# Shaping a nanobody against an archaeal baseplate J-like protein

Our target is a baseplate protein J-like domain-containing protein from Hadesarchaea archaeon B3_Hades, possibly just one domain of it. The site is a surface of strands together with the neighboring loops.

Here is the target: MIELYYRILKHDPEGRLVKDTGLIPSHSYVIQFLELIEGFFTQPVERAATDYLGVERAIYRGDRDIVLQGKVSAAVAYSINGIVVGTNAGETAEGNEDYSLDTQIEHSATGEAGKMNYQAVILTAPGVVGPNVDFDVARPFINETDATITVKEIGIQCLHGGVYRHLLLRDVVTAEDVLAGYTLTVVYTLRTTV

And here is our starting binder, a nanobody of 126 residues: QVQLVESGGGPVEAGGSLRLSCAASGRSVGKYNLAWFRQAPGKEREFLSVLFNLIGKTSIADSVKGRFTMSRDPAKITVYLQMNGLKPEDTAVYYCAATNLYGSTAYYLPEAYNDWGQGTQVTVSS

Modelled complex:
Amino acid sequence: MIELYYRILKHDPEGRLVKDTGLIPSHSYVIQFLELIEGFFTQPVERAATDYLGVERAIYRGDRDIVLQGKVSAAVAYSINGIVVGTNAGETAEGNEDYSLDTQIEHSATGEAGKMNYQAVILTAPGVVGPNVDFDVARPFINETDATITVKEIGIQCLHGGVYRHLLLRDVVTAEDVLAGYTLTVVYTLRTTV
Amino acid sequence: QVQLVESGGGPVEAGGSLRLSCAASGRSVGKYNLAWFRQAPGKEREFLSVLFNLIGKTSIADSVKGRFTMSRDPAKITVYLQMNGLKPEDTAVYYCAATNLYGSTAYYLPEAYNDWGQGTQVTVSS
């Protein structure tokens, strides 16, 4: 069985852990996730997937481009891919054909209102833990503003061709208040279990 | 800036055990990745383990998996390296290192780390 989990942690400005949800089951793959998986298996087949603006983009799977098609690693400040967070201002439910977060929180390192400082994505190699094999994607987000930012949705976007964003996962989560100076860390775990 | 102080090194007989400690302090140190490296004479620094502090998970190098274990005491911002089944080839200076979160694949490279302790000598007699 292939399982998906998310986990949300918060740290205060001194780096002390103040909240850890533990692993919460996610069922929130969107269609673009399977479209990328199909493309991986069907190799050198052109595949179309909806980008974050609702536009169909051909996923190009040339030898070099396959390495780049599902990229979820992201450096500090790169909020176009990797784990993304949002406010869900429209209060939308999760849908299989979602192609973006409802209301993504954008990046700022300088405390612009309503924005968070996107840190680098942390990827752990697949590892065996008892009966499980886990692969983690994690990302910290720092609230550099002087006001609380409330996170109500999380997800993963991948990048292809260096420019196109495709949503792979979206979870509507219990509201998480991120106080001024606090760090929110989102972890997605892909797990297989024997 | 993070300050790192290693302790717990010393002589040990082959097959023995040691526990190294790294006391970490500084602004926001609870968010930094903390890692253990070692350097044998004439060799480059070798990655041993990392703690991803923000998620409470560790990774350990294949060369020492099963013998070495990394852990932490979050109340004191102290990380440990438990070393069992020590061999003469484990003789080295052991370093604690700390870094901000940059790049998903760089945690095993010494260049990823901004702050280093002074090191502690481990000498394993045959």
């Amino acid at each position: 069985m292939i399982e998906l989990y998310y986990r949300i942690l918060k740290h205060d400005p001194e780096g002390r852990l103040v909240k850890d949800t533990g692993l919460i089951p996610s069922h929130s793959y969107v269609i673009q996730f399977l479209e990328l998986i199909e493309g991986f298996f069907t190799q050198p087949v052109e595949r179309a997937a909806t980008d974050y603006l609702g536009v169909e983009r051909a996923i190009y799977r040339g030898d070099r481009d396959i390495v780049l098609q599902g990229k979820v690693s992201a450096a500090v400040a790169y909020s176009i891919n990797g784990i993304v967070v949002g406010t869900n201002a429209g209060e939308t439910a999760e849908g299989n054909e979602d192609y973006s977060l409802d209301t993504q929180i954008e990046h700022s390192a300088t405390g612009e209102a309503g924005k968070m400082n996107y840190q680098a994505v942390i990827l752990t190699a697949p590892g065996v833990v008892g009966p499980n094999v886990d692969f983690d994607v994690a990302r910290p987000f720092i609230n550099e503003t002087d006001a609380t930012i409330t996170v109500k949705e999380i997800g993963i976007q991948c990048l292809h061709g260096g420019v196109y964003r495709h949503l792979l996962l979206r979870d509507v989560v219990t509201a998480e208040d991120v106080l001024a100076g606090y760090t929110l860390t989102v972890v997605y775990t892909l797990r297989t279990t024997v | 800036q993070v300050q790192l102080v290693e302790s717990g090194g010393g002589p040990v007989e082959a097959g023995g055990s040691l526990r190294l400690s790294c006391a970490a302090s500084g602004r926001s140190v609870g968010k930094y990745n903390l890692a253990w490296f070692r350097q044998a004479p004439g060799k480059e620094r070798e990655f041993l383990s990392v703690l991803f502090n923000l998620i409470g998970k560790t990774s350990i190098a294949d060369s020492v998996k099963g013998r070495f274990t990394m852990s932490r005491d979050p109340a004191k911002i102290t990380v440990y390296l438990q070393m069992n089944g020590l061999k003469p080839e484990d003789t080295a200076v052991y370093y604690c290192a700390a870094t901000n979160l940059y790049g998903s694949t760089a945690y095993y490279l010494p260049e990823a780390y901004n702050d280093w302790g002074q090191g502690t000598q481990v000498t394993v007699s045959s």

All the structures and binding outcomes we discuss are computed, not measured. Numbering runs sequentially along each chain, without an antibody scheme.

At the start, the binder's CDR1 lies against the target loop from P13 to G15, CDR2 rests on the strands, and CDR3 reaches target S73. Each design makes substitutions in the running best, which begins as this nanobody.

## Design 1

We begin in CDR2, with I to L at position 55. The isoleucine rests against target A138 and V187, and its backbone hydrogen-bonds to target R7.

This variant is predicted to bind less strongly, so we keep isoleucine. No reliable pose emerges, but since the two side chains are equal in size, the branching may matter.

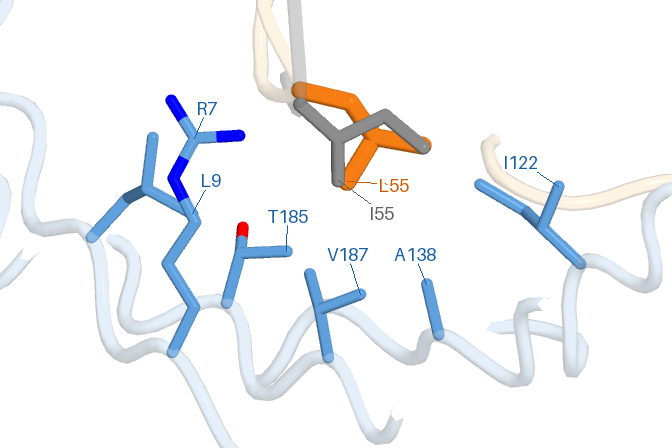
I to L at position 55, old side chain gray and new one orange, with target residues including R7, A138 and V187 in blue. These views use one predicted model apiece and draw its polar contacts as dashes; the text follows the consensus of the predictions, so the two can differ.

## Design 2

Next come R to T at position 27, F to G at 52, L to G at 54 and S to I at 104. On the target, the arginine grazes E14, the phenylalanine covers I122 and T124, the leucine meets H11 and P140, and the serine touches S73.

When these are modeled, the complex is greatly destabilized, and we drop them. The binder cannot be placed confidently. Stripping two hydrophobic side chains from CDR2 is a plausible cause, though neither is tested alone.

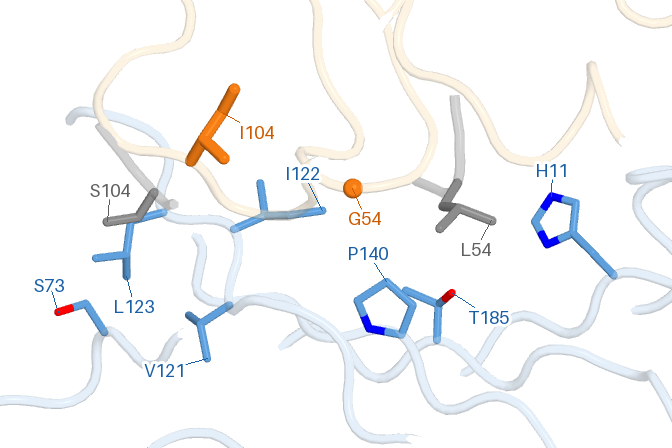
S to I at position 104 and L to G at 54, laid onto the earlier pose near target S73, H11 and P140.

## Design 3

Now take Y to L at position 102 in CDR3, where the tyrosine only brushes target V76 and A120.

The substitution is predicted to help binding, and this becomes the running best. Leucine settles against target Q119, P140 and I142, suggesting that a compact aliphatic side chain fits this largely nonpolar patch better than the ring does.

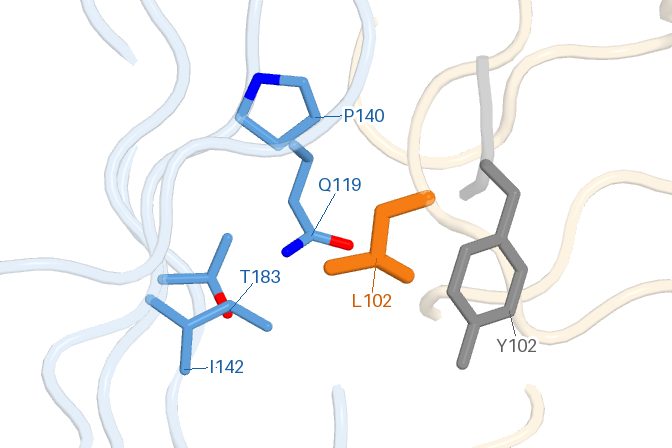
Y to L at position 102, with the old binder laid onto the new pose, beside target Q119, P140 and I142.

## Design 4

Back in CDR2, we have N to L at position 53, L to Q at 54 and K to H at 57. The asparagine skims target H11, the leucine contacts target H11 and P140, and the lysine forms a salt bridge with target D136.

The computed effect on binding is strongly negative, so none is kept. Without a dependable pose, we can only suspect that glutamine is too polar for its patch and that histidine, mostly uncharged, gives up the salt bridge.

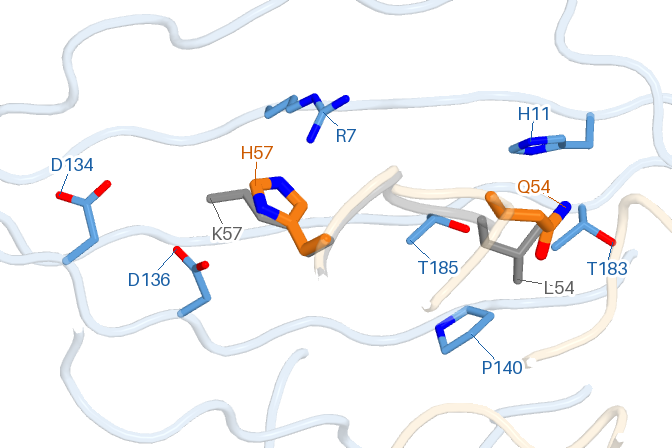
L to Q at position 54 and K to H at 57, laid onto the earlier pose near target H11, P140 and D136.

## Design 5

What about L to M at position 54 by itself? Again, the leucine lies against target H11 and P140.

The predicted grip is looser than before, and the running best stands. Methionine keeps target H11 but trades P140 for T183, while binder S28 loses its hydrogen bond to the backbone of target P13. Those losses may outweigh the new contact.

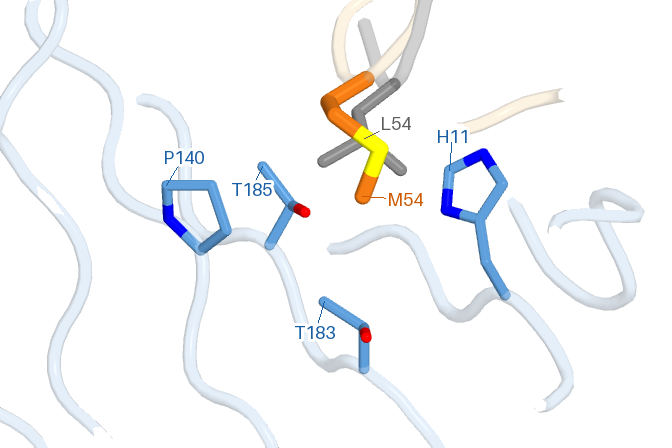
L to M at position 54, among target H11, P140, T183 and T185.

## Design 6

Here we pair K to H at position 31 with L to Q at 54. The lysine leans on target G15, and the leucine on target H11 and P140.

The modeled interface is far worse than that of the running best, and we discard the pair. There is no trustworthy pose to inspect. Glutamine at 54 is shared with design 4, which makes it a suspect without isolating it.

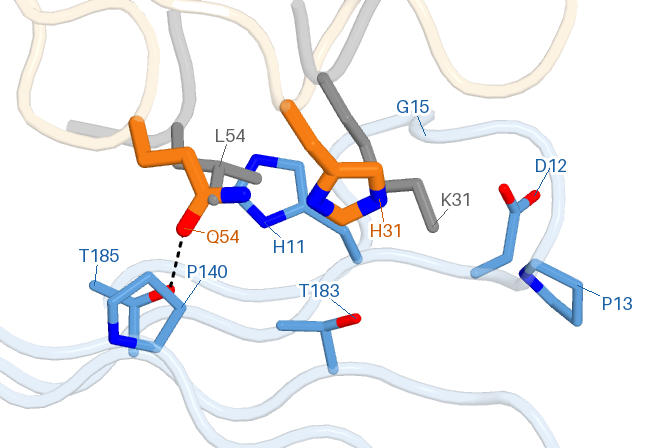
L to Q at position 54 and K to H at 31, near target H11, G15 and P140.

## Design 7

This design combines K to N at position 31, F to W at 52, G to V at 103 and Y to K at 107. On the target, the lysine contacts G15 and the phenylalanine I122. The glycine lightly touches Q119, A120, I122 and P140, and the tyrosine grazes L123.

The variant is predicted to bind much less strongly, so we leave it behind. Its placement is uncertain. Extra bulk at 52 or 103 could crowd the interface, but we cannot separate the four substitutions.

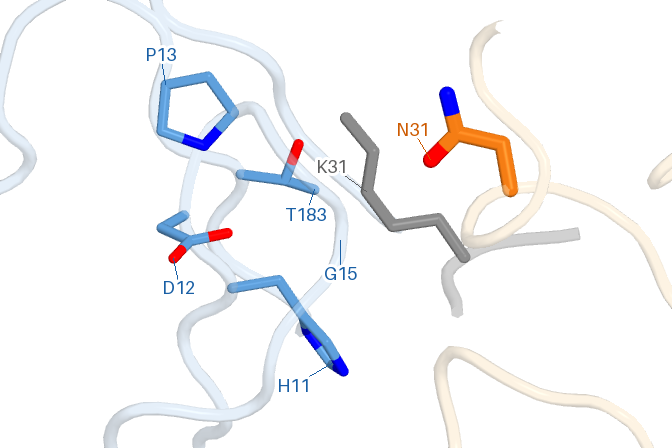
K to N at position 31, near target H11, P13, G15 and T183.

## Design 8

Now consider R to Y at position 27, G to P at 30, T to S at 99 and T to L at 105. In the running best, the arginine forms a salt bridge with target E14, and the glycine skims target G15. Binder T99 has no steady contact, and T105 brushes target S73, A74, A120 and V121.

In the model, the complex is stabilized, and all four carry forward. The tyrosine lies against target E14 and hydrogen-bonds to the P13 backbone, while the proline rests on target G15. The leucine covers target S73, A74, A75 and V121. Binder S99 makes no lasting contact, and L102 loses its packing against target Q119. The added packing in CDR1 and CDR3 plausibly accounts for the gain, but credit belongs to the group.

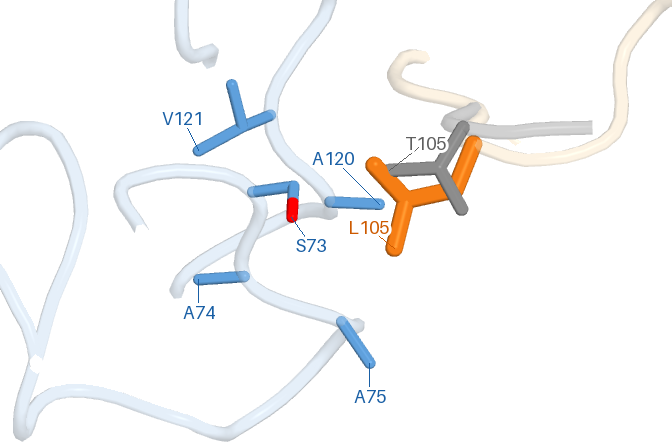
T to L at position 105, beside target S73, A74, A75 and V121.

## Design 9

Next are S to G at position 28, L to M at 54 and A to E at 112. The serine hydrogen-bonds to the backbone of target P13, the leucine meets target H11 and P140, and the alanine has no stable contact.

Together they are predicted to help binding, giving a new running best. Neither the glycine nor the glutamate holds a contact, but methionine now keeps both target H11 and P140. Binder K31 takes over the bond to target P13 and leaves target H11, while binder Y27 loses its packing against target E14.

Compare design 5: methionine's value may depend on its surroundings, or the other substitutions may offset its cost.

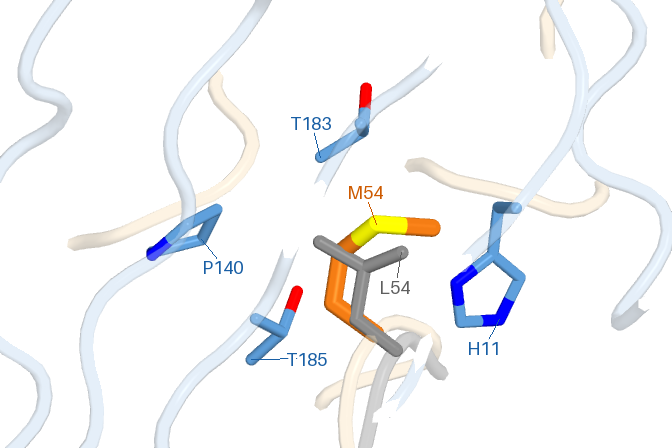
L to M at position 54, with target H11, P140, T183 and T185.

## Design 10

We turn to P to G at position 30, K to G at 31, L to F at 102 and L to Y at 105. The proline and lysine both contact target G15, and the lysine bonds to the target's P13 backbone. Binder L102 currently meets target Q119, P140 and I142, while L105 covers target S73 through A75 and V121.

The expected effect on binding is strongly negative, and we keep none. Both glycines barely reach the target loop. The phenylalanine adds target T183, but the tyrosine loses target V121. Weaker CDR1 contact and poorly fitting rings could each contribute.

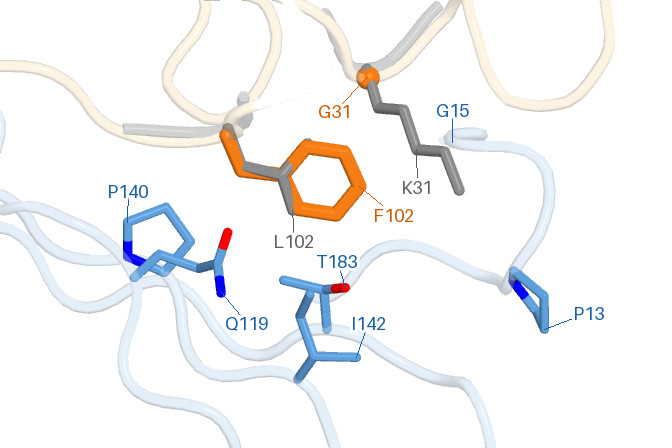
L to F at position 102 and K to G at 31, near target P13, G15, P140 and I142.

## Design 11

Here are I to G at position 55, L to Y at 102, G to Y at 103 and L to F at 105. On the target, the isoleucine engages R7, A138 and V187, and the first leucine Q119, P140 and I142. The glycine grazes the patch around I122, and the second leucine covers S73 through A75 and V121.

The predicted grip is far looser, so the running best stays. No convincing pose appears. Removing a CDR2 side chain while adding three rings to CDR3 may spoil the fit.

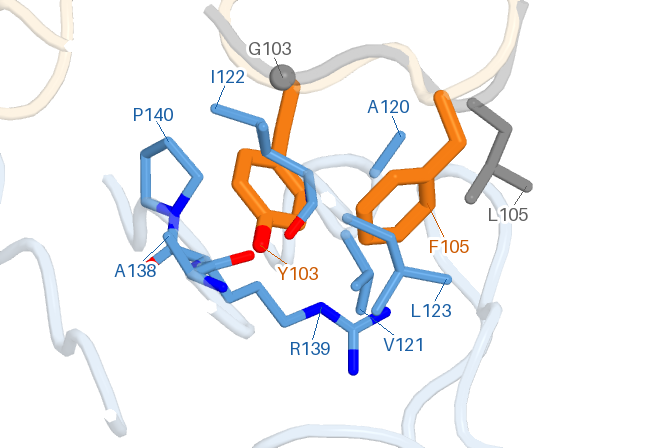
L to F at position 105 and G to Y at 103, laid onto the earlier pose near target V121, I122 and P140.

## Design 12

Now we try K to G at position 31 with N to G at 53. The lysine contacts target G15 and bonds to the P13 backbone, while the asparagine just reaches target H11.

The modeled interface is likely better than that of the running best, and we adopt both. The new glycines touch only lightly, at target G15 and H11 respectively. However, binder Y27 regains its packing against target E14, and binder G28 forms a backbone-to-backbone hydrogen bond with that same residue.

Perhaps added flexibility lets CDR1 settle. Glycine at 31 also appears in design 10, so the accompanying substitutions seem to matter.

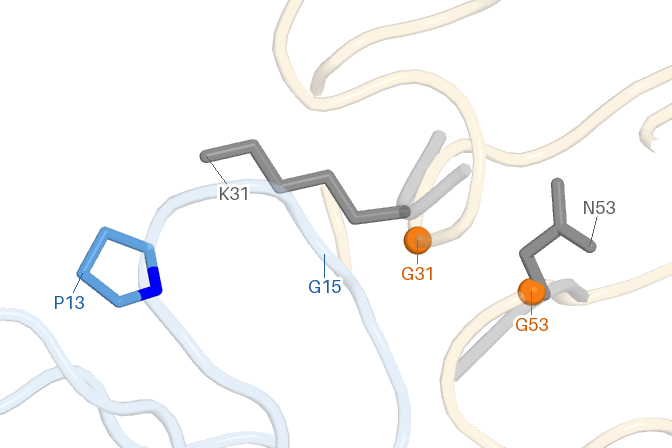
K to G at position 31 and N to G at 53, with target P13 and G15.

## Design 13

This design restores four starting residues: Y to R at position 27, G to S at 28, G to K at 31 and L to T at 105. On the target, the tyrosine covers P13 and E14, the first glycine bonds to E14, and the second skims G15. The leucine meets target S73, A75 and V121.

This variant is expected to bind less strongly and is set aside. The serine bonds to the target's E14 backbone, but the arginine and lysine hold no contact, and the threonine only brushes its patch. Binder P30 loses target G15, and binder M54 loses target P140.

There are gains too: binder F52 reaches target T124, and binder K65 and Y107 bond to the target backbone at P126 and L123. Apparently these do not repay the lost packing.

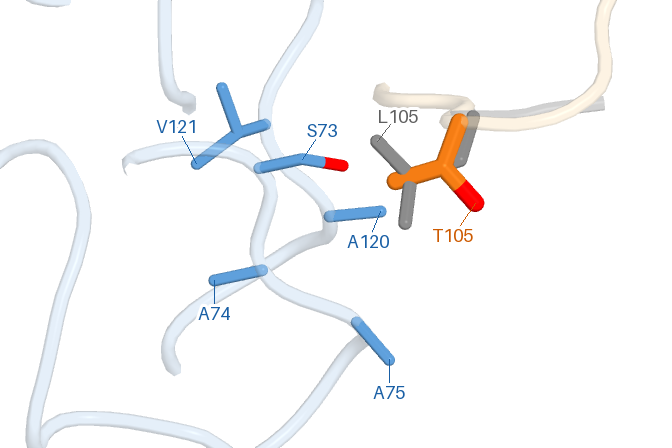
L to T at position 105, beside target S73, A75 and V121.

## Design 14

Consider L to R at position 101, where the leucine makes no steady contact with the target.

When this is modeled, the complex is greatly destabilized, so leucine stays. No reliable pose results, and the contacts do not explain why. The leucine may support the shape of CDR3, or a long charged side chain may be hard to accommodate.

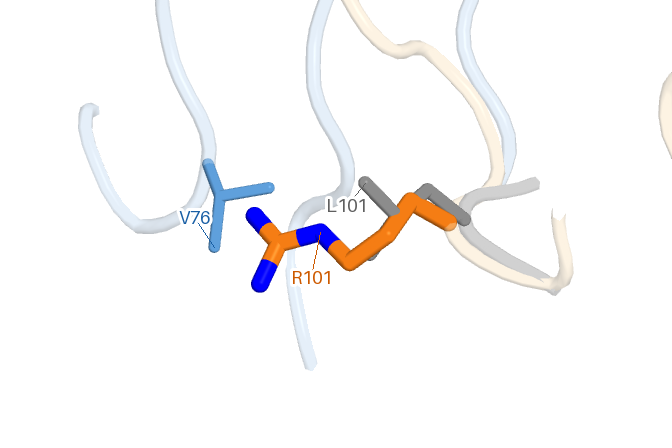
L to R at position 101, laid onto the earlier pose near target V76.

## Design 15

Here we have Y to L at position 27, L to Y at 102 and L to I at 105. The tyrosine rests on target P13 and E14. Binder L102 contacts target P140 and I142, and binder L105 contacts target S73, A75 and V121.

The combination is predicted to hurt binding badly and is not kept. Its pose is unresolved. Design 3 points to tyrosine at 102 as one likely cost, though the other two may contribute.

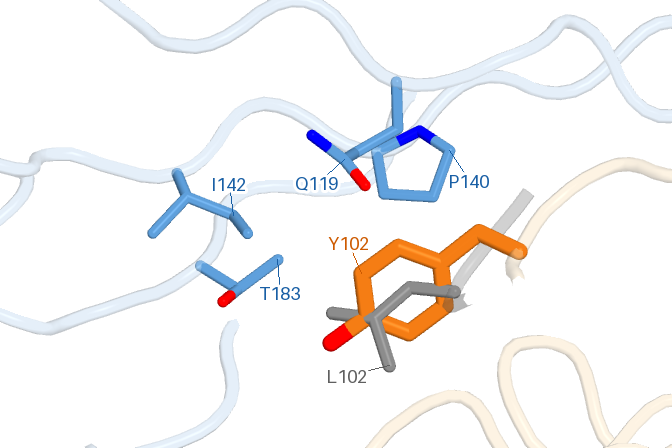
L to Y at position 102, among target Q119, P140, I142 and T183.

## What this target wants

The overall best is design 12: QVQLVESGGGPVEAGGSLRLSCAASGYGVPGYNLAWFRQAPGKEREFLSVLFGMIGKTSIADSVKGRFTMSRDPAKITVYLQMNGLKPEDTAVYYCAASNLLGSLAYYLPEEYNDWGQGTQVTVSS

It is predicted to bind far better than the starting nanobody, with moderate confidence in the modeled interface.

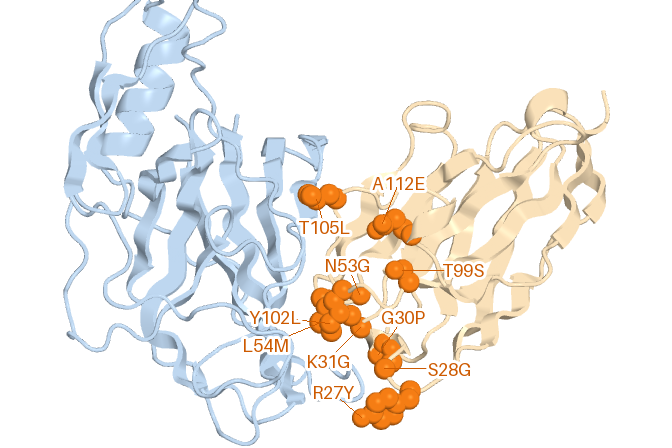
The whole final complex, with the target pale blue, the binder pale orange and side chains that differ from the start as orange spheres.

The predictions favor well-fitted nonpolar packing across all three binder loops. In CDR1, Y27 and P30 lie along target P13 to G15, and G28 supplies a backbone hydrogen bond. The glycines at binder positions 31 and 53 are favored as a pair.

In CDR2, the favored design has aromatic F52 on target I122, hydrophobic M54 on target H11, P140 and T183, and branched I55 on target A138 and V187, with its backbone bonded to target R7. Positively charged binder K57 pairs with target D136. Methionine at 54 is favored only in combination.

In CDR3, the predictions favor leucine at 102, against target P140 and I142, and at 105, against target S73, A75 and V121. Single substitutions support binder I55, L101 and L102, while the other preferences rest on groups.

As for what to avoid, the predictions disfavor leucine at 55, arginine at 101 and tyrosine at 102. Less directly, they argue against removing CDR2's hydrophobic side chains or its salt bridge, putting glutamine at 54, and crowding positions 102, 103 and 105 with aromatic rings.